# Nanobody variants against a Clostridium GyrI-like protein

The target was a GyrI-like domain-containing protein from Clostridium, possibly just one domain of it. The nanobody's site took in a strand available for backbone pairing, a neighbouring helix and the hydrophobic side chains between them.

Target sequence: MPAATWAIFESSGALPNATQDLTIRIFTEWLLSTGYENTCASQLEIYPEGDIYSSDYKCEILIPFKK

Starting nanobody: QVQLVESGGGLVQAGGSLRLSCAASGRSFSPNTWGWYRQAPGKQRELVAAIDSSGRIRYGDFVKGRFTISRGNAKNTVYLQMNSLSVEDTAVYYCAAADVNLSYSALDDDFLYQYWGQGTQVTVSS

The predicted pose of the binder on its target:
């Protein structure tokens, strides 16, 4: 069984809205436009140290998918 | 509905320069991530340059400082300035874009880009 491929996205802005907004765009725009399948496996989120309320705060969202 | 259109390709002598342009059309959107890819005959498609929404830039290793990617002021365009061209740069150059921001490590993953242009031929003669 092949391992899932991971797409790595980056949000910018204050939590929680920045990651929530990015997640919505991934599933309503990116997945639909590419036609890839959601594997239903858990996504991963990486939160580096910093001011999570800053408009410049960056974190990553990793989404497993099938082509 | 989104359409990417490249321009600026053509024939140039080795050592010369070209400026490629790409514009997004079809509706009002500003891609978060732009990429330039190229494919030479018999080779796999490879990243030339990418720029994300924060302005971070990633170049393919073969670029070696010769090319510069930039966004246009209108946010629906991207450019590739190519200097010091050599015969090895001969390829079809493709514009690509995504409506989401890709992480720096993912900028060279072509399967993450949602939209692709038809390509423009760049031919470098000796």
């Amino acid at each position: 069984m092949p391992a899932a491929t991971w797409a790595i996205f980056e949000s910018s802005g204050a939590l929680p809205n920045a990651t929530q907004d990015l997640t919505i765009r991934i599933f309503t725009e990116w997945l639909l436009s590419t036609g890839y399948e959601n594997t239903c496996a858990s996504q991963l989120e990486i939160y580096p140290e910093g001011d999570i309320y800053s408009s410049d705060y960056k974190c990553e969202i990793l989404i497993p998918f099938k082509k | 509905q989104v359409q990417l259109v490249e321009s600026g390709g053509g024939l140039v002598q080795a050592g010369g320069s070209l400026r490629l342009s790409c514009a997004a059309s079809g509706r009002s959107f500003s891609p978060n991530t732009w990429g330039w890819y190229r494919q030479a005959p018999g080779k796999q498609r490879e990243l030339v340059a990418a720029i994300d929404s924060s302005g971070r830039i990633r170049y393919g290793d073969f670029v070696k400082g010769r090319f510069t990617i930039s966004r246009g002021n209108a946010k629906n365009t991207v450019y590739l300035q190519m200097n010091s061209l050599s015969v090895e740069d001969t390829a079809v150059y493709y514009c690509a874009a995504a409506d989401v921001n890709l992480s720096y490590s993912a900028l060279d993953d072509d399967f993450l880009y949602q939209y692709w242009g038809q390509g423009t031929q760049v031919t470098v003669s000796s």

Numbering runs sequentially along each chain, without an antibody scheme. All structures and binding effects here were computed, not measured, and may be mistaken.

At the start, the nanobody's CDR3 ran along target residues I8 to E10 and reached across to R25 and W30 on the helix, while CDR2 sat beside E10. Each variant was made from the baseline, the best design up to that point.

## 1. V to A at position 100

In CDR3, V100 rested against the target's F9, R25 and W30. For the alanine variant, predicted binding was far worse. No reliable pose emerged, probably because a lone methyl group left too much of this hydrophobic patch unfilled.

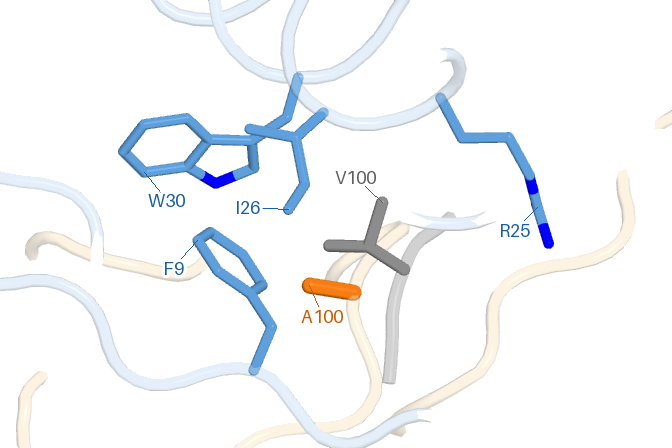
V to A at position 100, overlaid on the earlier pose, with the old side chain gray, the new one orange and target F9, R25, I26 and W30 blue. These views use one predicted model apiece and draw its polar contacts as dashes; the text counts only contacts that most of the models share.

## 2. N to K at position 101

The nanobody's N101 paired its backbone with that of target E10. With lysine, modelled binding stayed about where it was, and the baseline was unchanged. K101 kept the pairing and added a salt bridge to E10 and a hydrogen bond to target S12, but its approach to the target's positive K58 may have cancelled those gains.

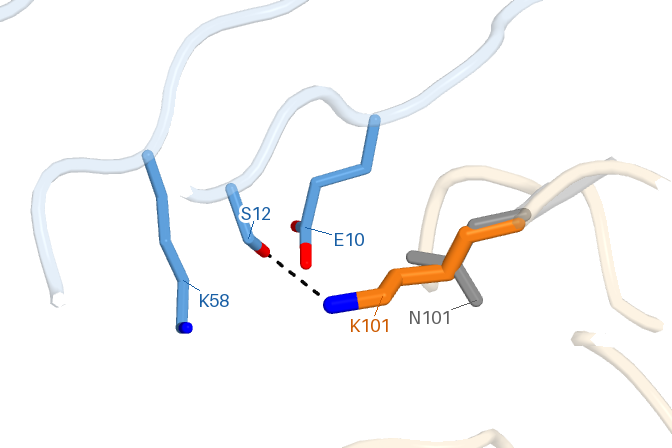
N to K at position 101, beside target E10, S12 and K58.

## 3. V to Y at position 100

Here an aromatic ring replaced the valine lying against target F9, R25 and W30. One would expect this variant to bind far more weakly than the baseline. It could not be placed with confidence, suggesting that tyrosine was too bulky for the space.

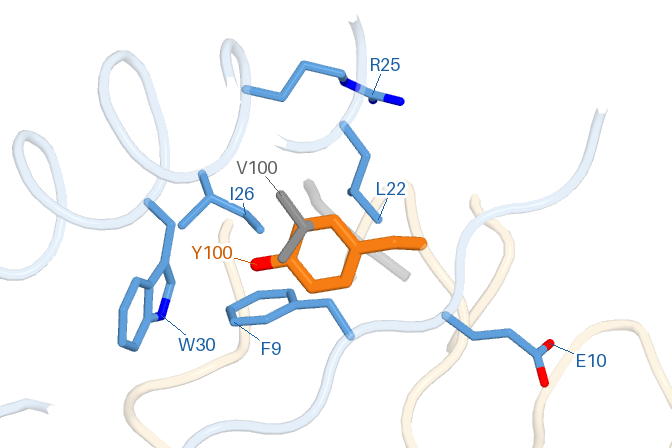
V to Y at position 100, among target F9, L22, R25, I26 and W30.

## 4. F to D at position 111

Further along CDR3, F111 touched target T5, F65 and K67 and hydrogen-bonded through its backbone to Y36. For the aspartate variant, the predicted interface was better, and it became the baseline. D111 kept the Y36 bond and formed a salt bridge with K67. Pairing with that lysine was apparently worth more than the ring's packing.

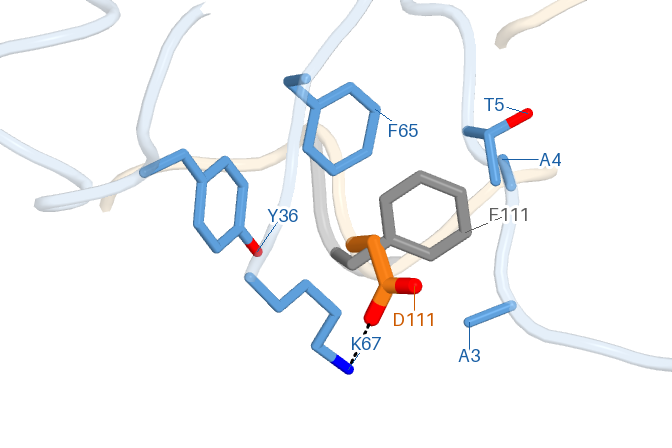
F to D at position 111, with target T5, Y36, F65 and K67.

## 5. R to K at position 56 and L to R at position 102

R56 in CDR2 formed a salt bridge with target E10, and L102 in CDR3 leaned on target F9. With both replaced, computed binding got far worse, and no convincing pose remained. A charge against F9 was a plausible cause, although the shorter lysine might also have reached E10 less well.

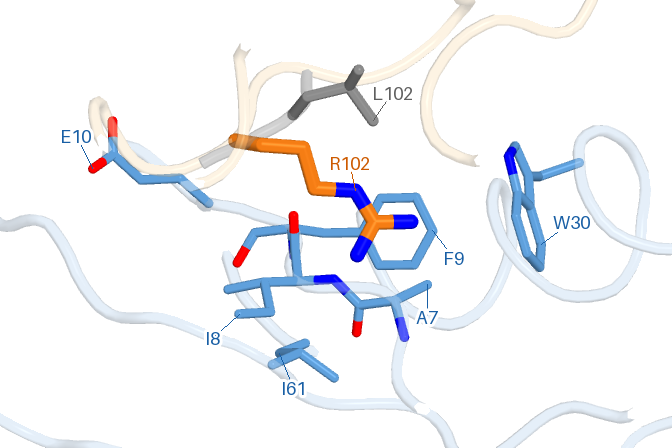
L to R at position 102, overlaid on the earlier pose near target I8, F9 and W30.

## 6. V to L at position 100

This change added one carbon to the side chain meeting target F9, R25 and W30. The variant was expected to bind more tightly than the baseline and was carried forward. L100 kept F9 and R25 and exchanged W30 for L22 and I26 on the helix. The nanobody's N32 and D99 lost hydrogen bonds to R25, while N101 traded one bond to E10 for another. Fuller hydrophobic packing seemed to outweigh the losses.

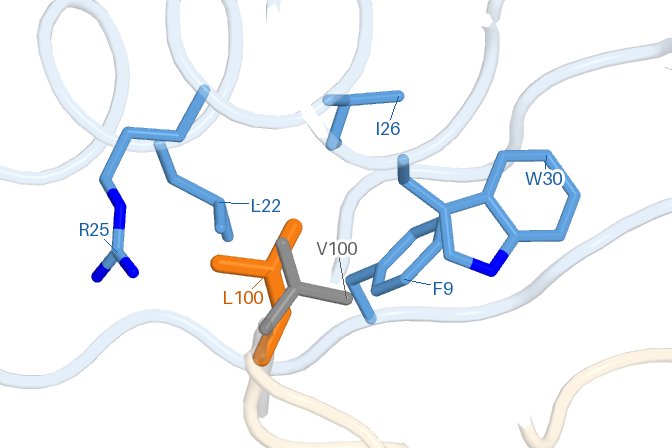
V to L at position 100, among target F9, L22, R25, I26 and W30.

## 7. S to V at position 103

In this baseline, S103 of CDR3 paired with the backbone of target I8, nestled against I8 and E60, and hydrogen-bonded to E60. For the valine variant, predicted binding was far worse, with no dependable pose. Losing the hydroxyl, crowding the strand with a branched side chain, or both could have been responsible.

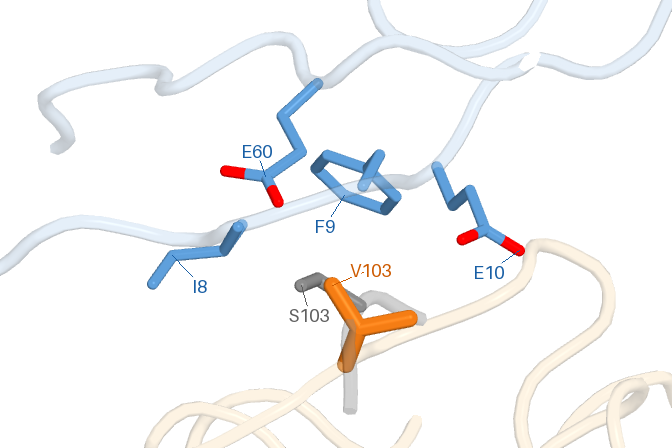
S to V at position 103, beside target I8, F9, E10 and E60.

## 8. L to D at position 100

The nanobody's L100 sat among target F9, L22, R25 and I26. With aspartate there, modelled binding fell sharply, and the pose was uncertain. Even with R25 nearby, burying a carboxylate among hydrophobic groups was probably too costly.

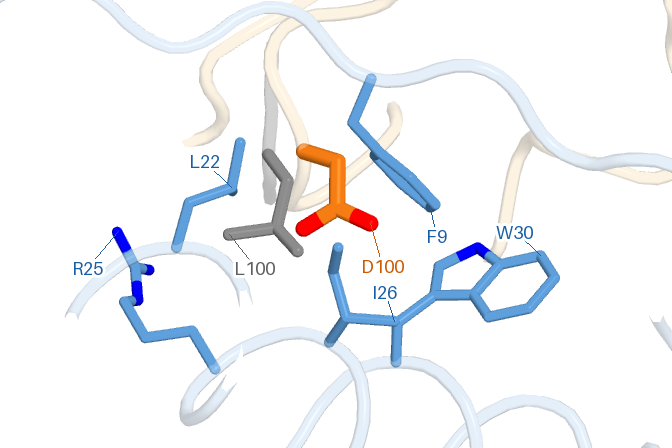
L to D at position 100, overlaid on the earlier pose among target F9, L22, R25 and I26.

## 9. L to W at position 100 and A to Y at position 106

Two aromatics entered CDR3, replacing L100, which contacted target F9 and the helix, and A106, which only grazed target I8. One would expect far weaker binding from this variant. It had no trustworthy pose, and either ring might have overcrowded the interface.

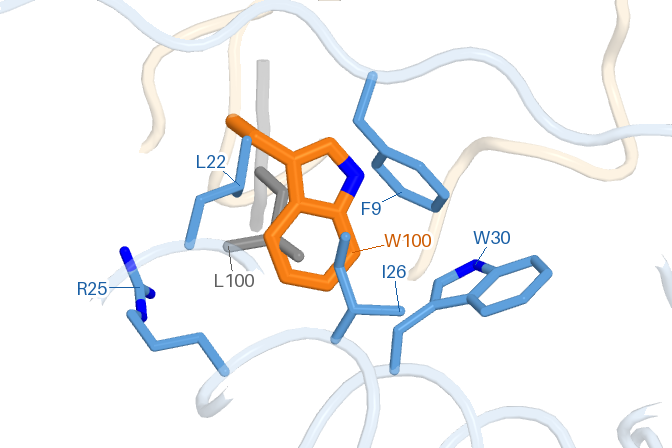
L to W at position 100, with target F9, L22, R25, I26 and W30.

## 10. L to W at position 100 and S to W at position 105

The same leucine was replaced, now together with the nanobody's S105, which lightly brushed target I8 and E60. For this variant, the computed interface was far worse, without a settled pose. The shared tryptophan at position 100 was the natural suspect, given the tyrosine result, but it was not tested alone.

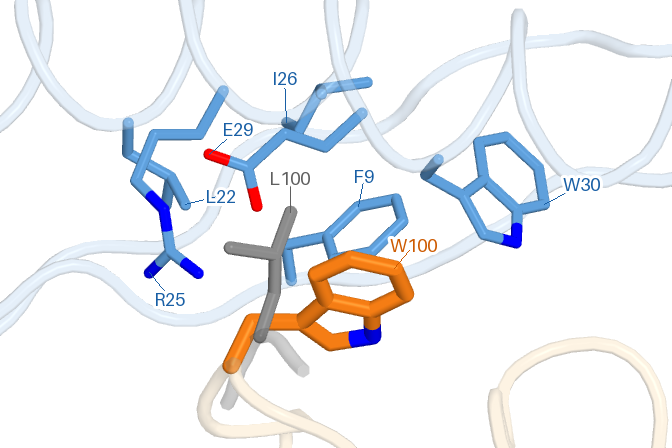
L to W at position 100, with target F9, L22, R25, I26, E29 and W30.

## 11. A to L at position 106

The nanobody's A106, in marginal contact with target I8, was now changed by itself. With leucine, predicted binding got far worse, and no clear pose was found. So slight a contact did not explain the loss, though the loop may need a small residue here to hold its shape.

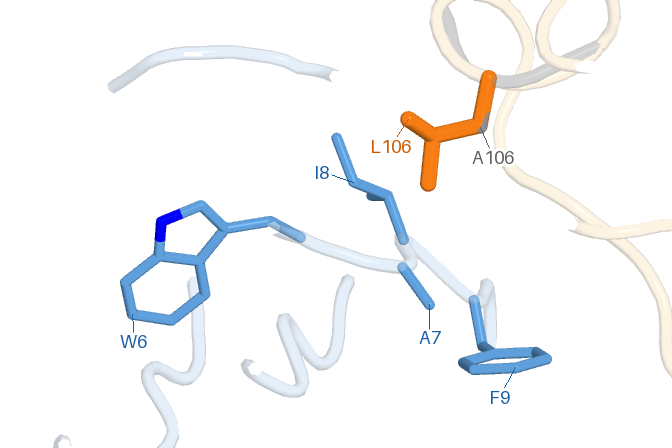
A to L at position 106, overlaid on the earlier pose beside target W6, A7, I8 and F9.

## 12. S to T at position 103

Threonine added a methyl group to the serine that hydrogen-bonded to target I8 and E60. This variant was expected to bind far more weakly than the baseline, and it could not be positioned reliably. Since threonine retained a hydroxyl yet fared like valine, branching next to the paired backbone looked like the common problem.

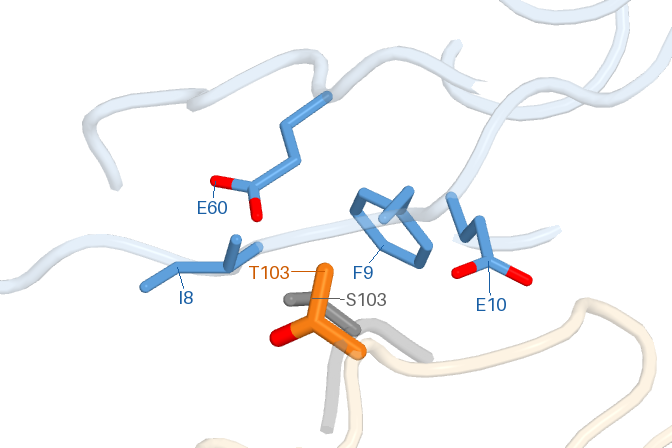
S to T at position 103, beside target I8, F9, E10 and E60.

## 13. D to S at position 99 and N to D at position 101

In CDR3, D99 lay near the similarly charged target E29, while N101 held target E10 through backbone pairing and a further hydrogen bond. For the double variant, predicted binding was better, and both changes were kept. S99 hydrogen-bonded to E29, and D101 retained only the backbone pairing. Relief of repulsion at E29 seemed the likelier benefit, but neither change was isolated.

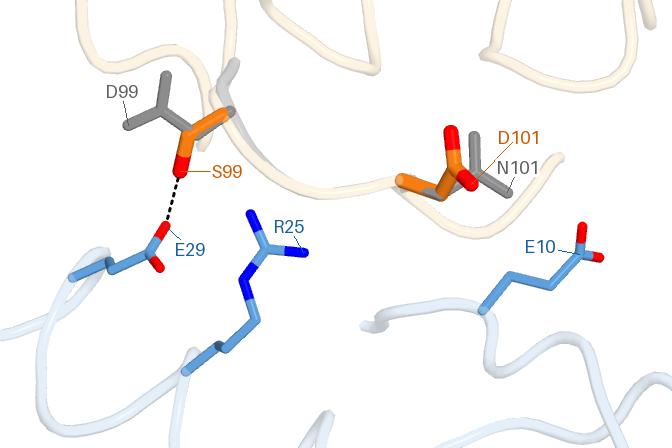
D to S at position 99 and N to D at position 101, with target E10, R25 and E29.

## 14. S to D at position 54 and L to E at position 102

S54 in CDR2 just reached target K58, and L102 in CDR3 lay against target F9. With acids at both positions, modelled binding got far worse, leaving no credible pose. Lost packing on F9 would fit the earlier arginine variant too, although extra negative charge near target E10 could also have contributed.

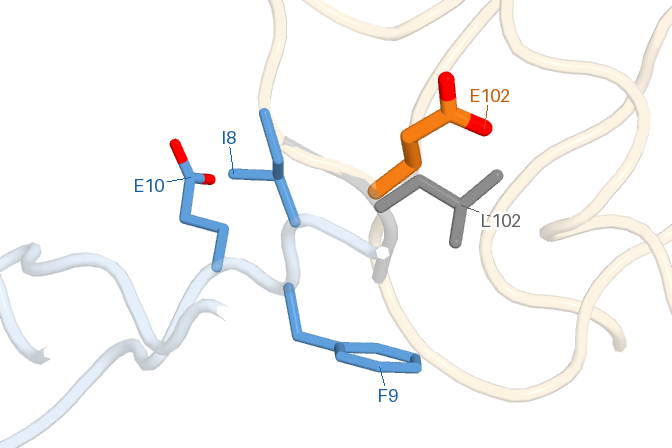
L to E at position 102, beside target I8, F9 and E10.

## 15. D to T at position 52

D52 in CDR2 held its carboxylate close to that of target E10. One would expect the threonine variant to bind more tightly, and it became the baseline. T52 made no lasting target contact, but the nanobody's S54 gained a hydrogen bond to E10, and S103 gained one to the backbone of target F9. Removing a repelling charge probably helped, even though the nanobody's D101 now sat near E10.

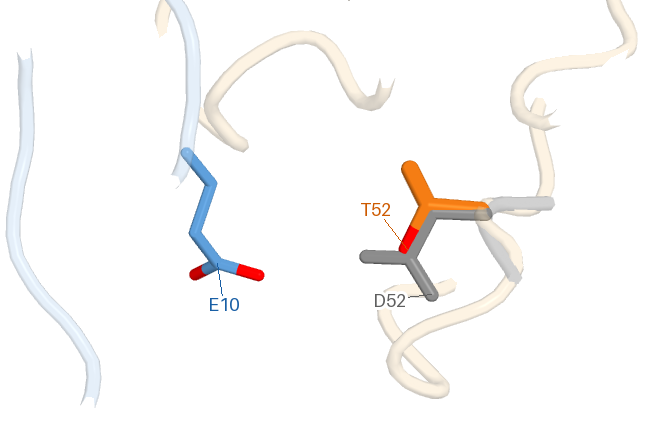
D to T at position 52, near target E10.

## 16. F to S at position 29 and D to N at position 108

Neither F29 in CDR1 nor D108 in CDR3 touched the target consistently. For this variant, computed binding was essentially no different, so the baseline stood. The replacements made no stable contacts either, which presumably explained the indifference.

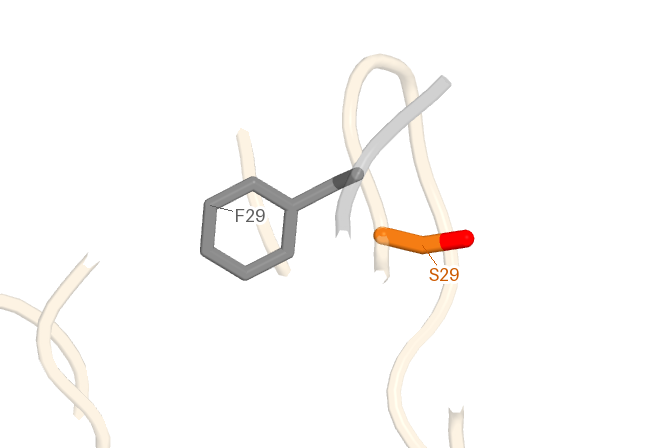
F to S at position 29, with no target residue near enough to draw.

## 17. S to T at position 54

The nanobody's S54 hydrogen-bonded to target E10. With threonine, predicted binding stayed roughly level, and the change was not kept. T54 preserved the bond and touched target K58, while the nanobody's D101 no longer had its charge close to E10. Either small hydroxyl residue appeared adequate.

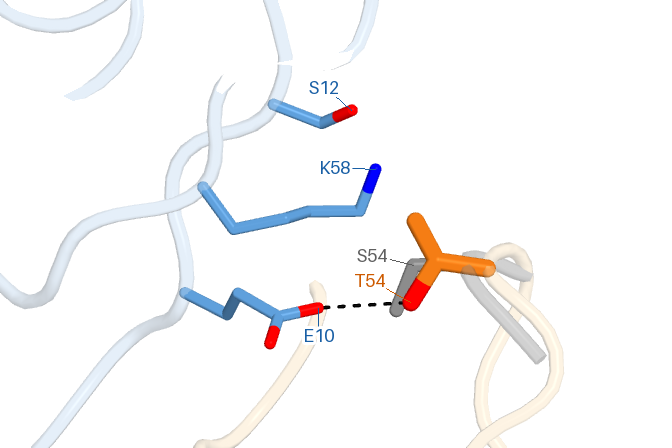
S to T at position 54, beside target E10, S12 and K58.

## 18. L to W at position 112

L112 in CDR3 fitted against target A7, W30 and F65, with a backbone hydrogen bond to W30. The tryptophan variant was expected to bind far more weakly than the baseline. W112 touched target T5, W6, A7, W30 and Y36, but lost F65 and the bond to W30. Elsewhere, the nanobody's S54 and L100 gained packing, while S99 lost its hydrogen bond to target E29 and S103 lost those to F9 and E60. The larger ring probably displaced the loop.

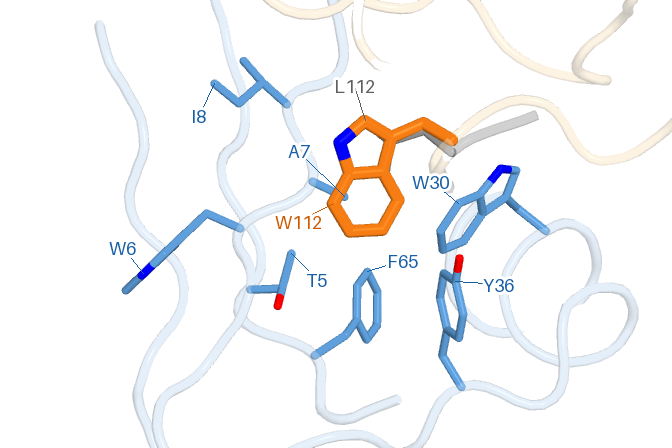
L to W at position 112, among target T5, W6, A7, W30, Y36 and F65.

## The best design and what the target favors

Variant 15 was the best overall, with a confidently modelled interface and far better predicted binding than the start. It carried D to T at position 52, D to S at position 99, V to L at position 100, N to D at position 101 and F to D at position 111.

Final nanobody: QVQLVESGGGLVQAGGSLRLSCAASGRSFSPNTWGWYRQAPGKQRELVAAITSSGRIRYGDFVKGRFTISRGNAKNTVYLQMNSLSVEDTAVYYCAAASLDLSYSALDDDDLYQYWGQGTQVTVSS

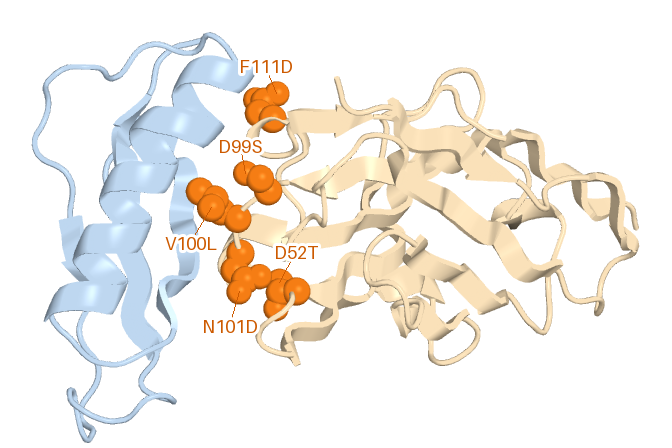
The final complex, with the target pale blue, the nanobody pale orange and side chains that differ from the start as orange spheres.

The predictions favored a CDR3 that paired with the target strand through positions 101 and 103 and presented medium-sized aliphatic side chains around it. Leucine did best at position 100, between target F9 and the helix, and outperformed tryptophan at 112. Leucine also seemed suited to 102, although it was only replaced alongside other changes. Small residues were preferred at 103 and 106, serine and alanine respectively.

Around that core, the favored design matched the target's polar groups: D111 met target K67, S54 and R56 met E10, S99 met E29, and Q114 hydrogen-bonded to S33 while resting on W30. The predictions argued against an acid at nanobody position 52, a tiny, acidic or aromatic residue at 100, branching at 103, added bulk at 106 or 112, and probably a charge at 102.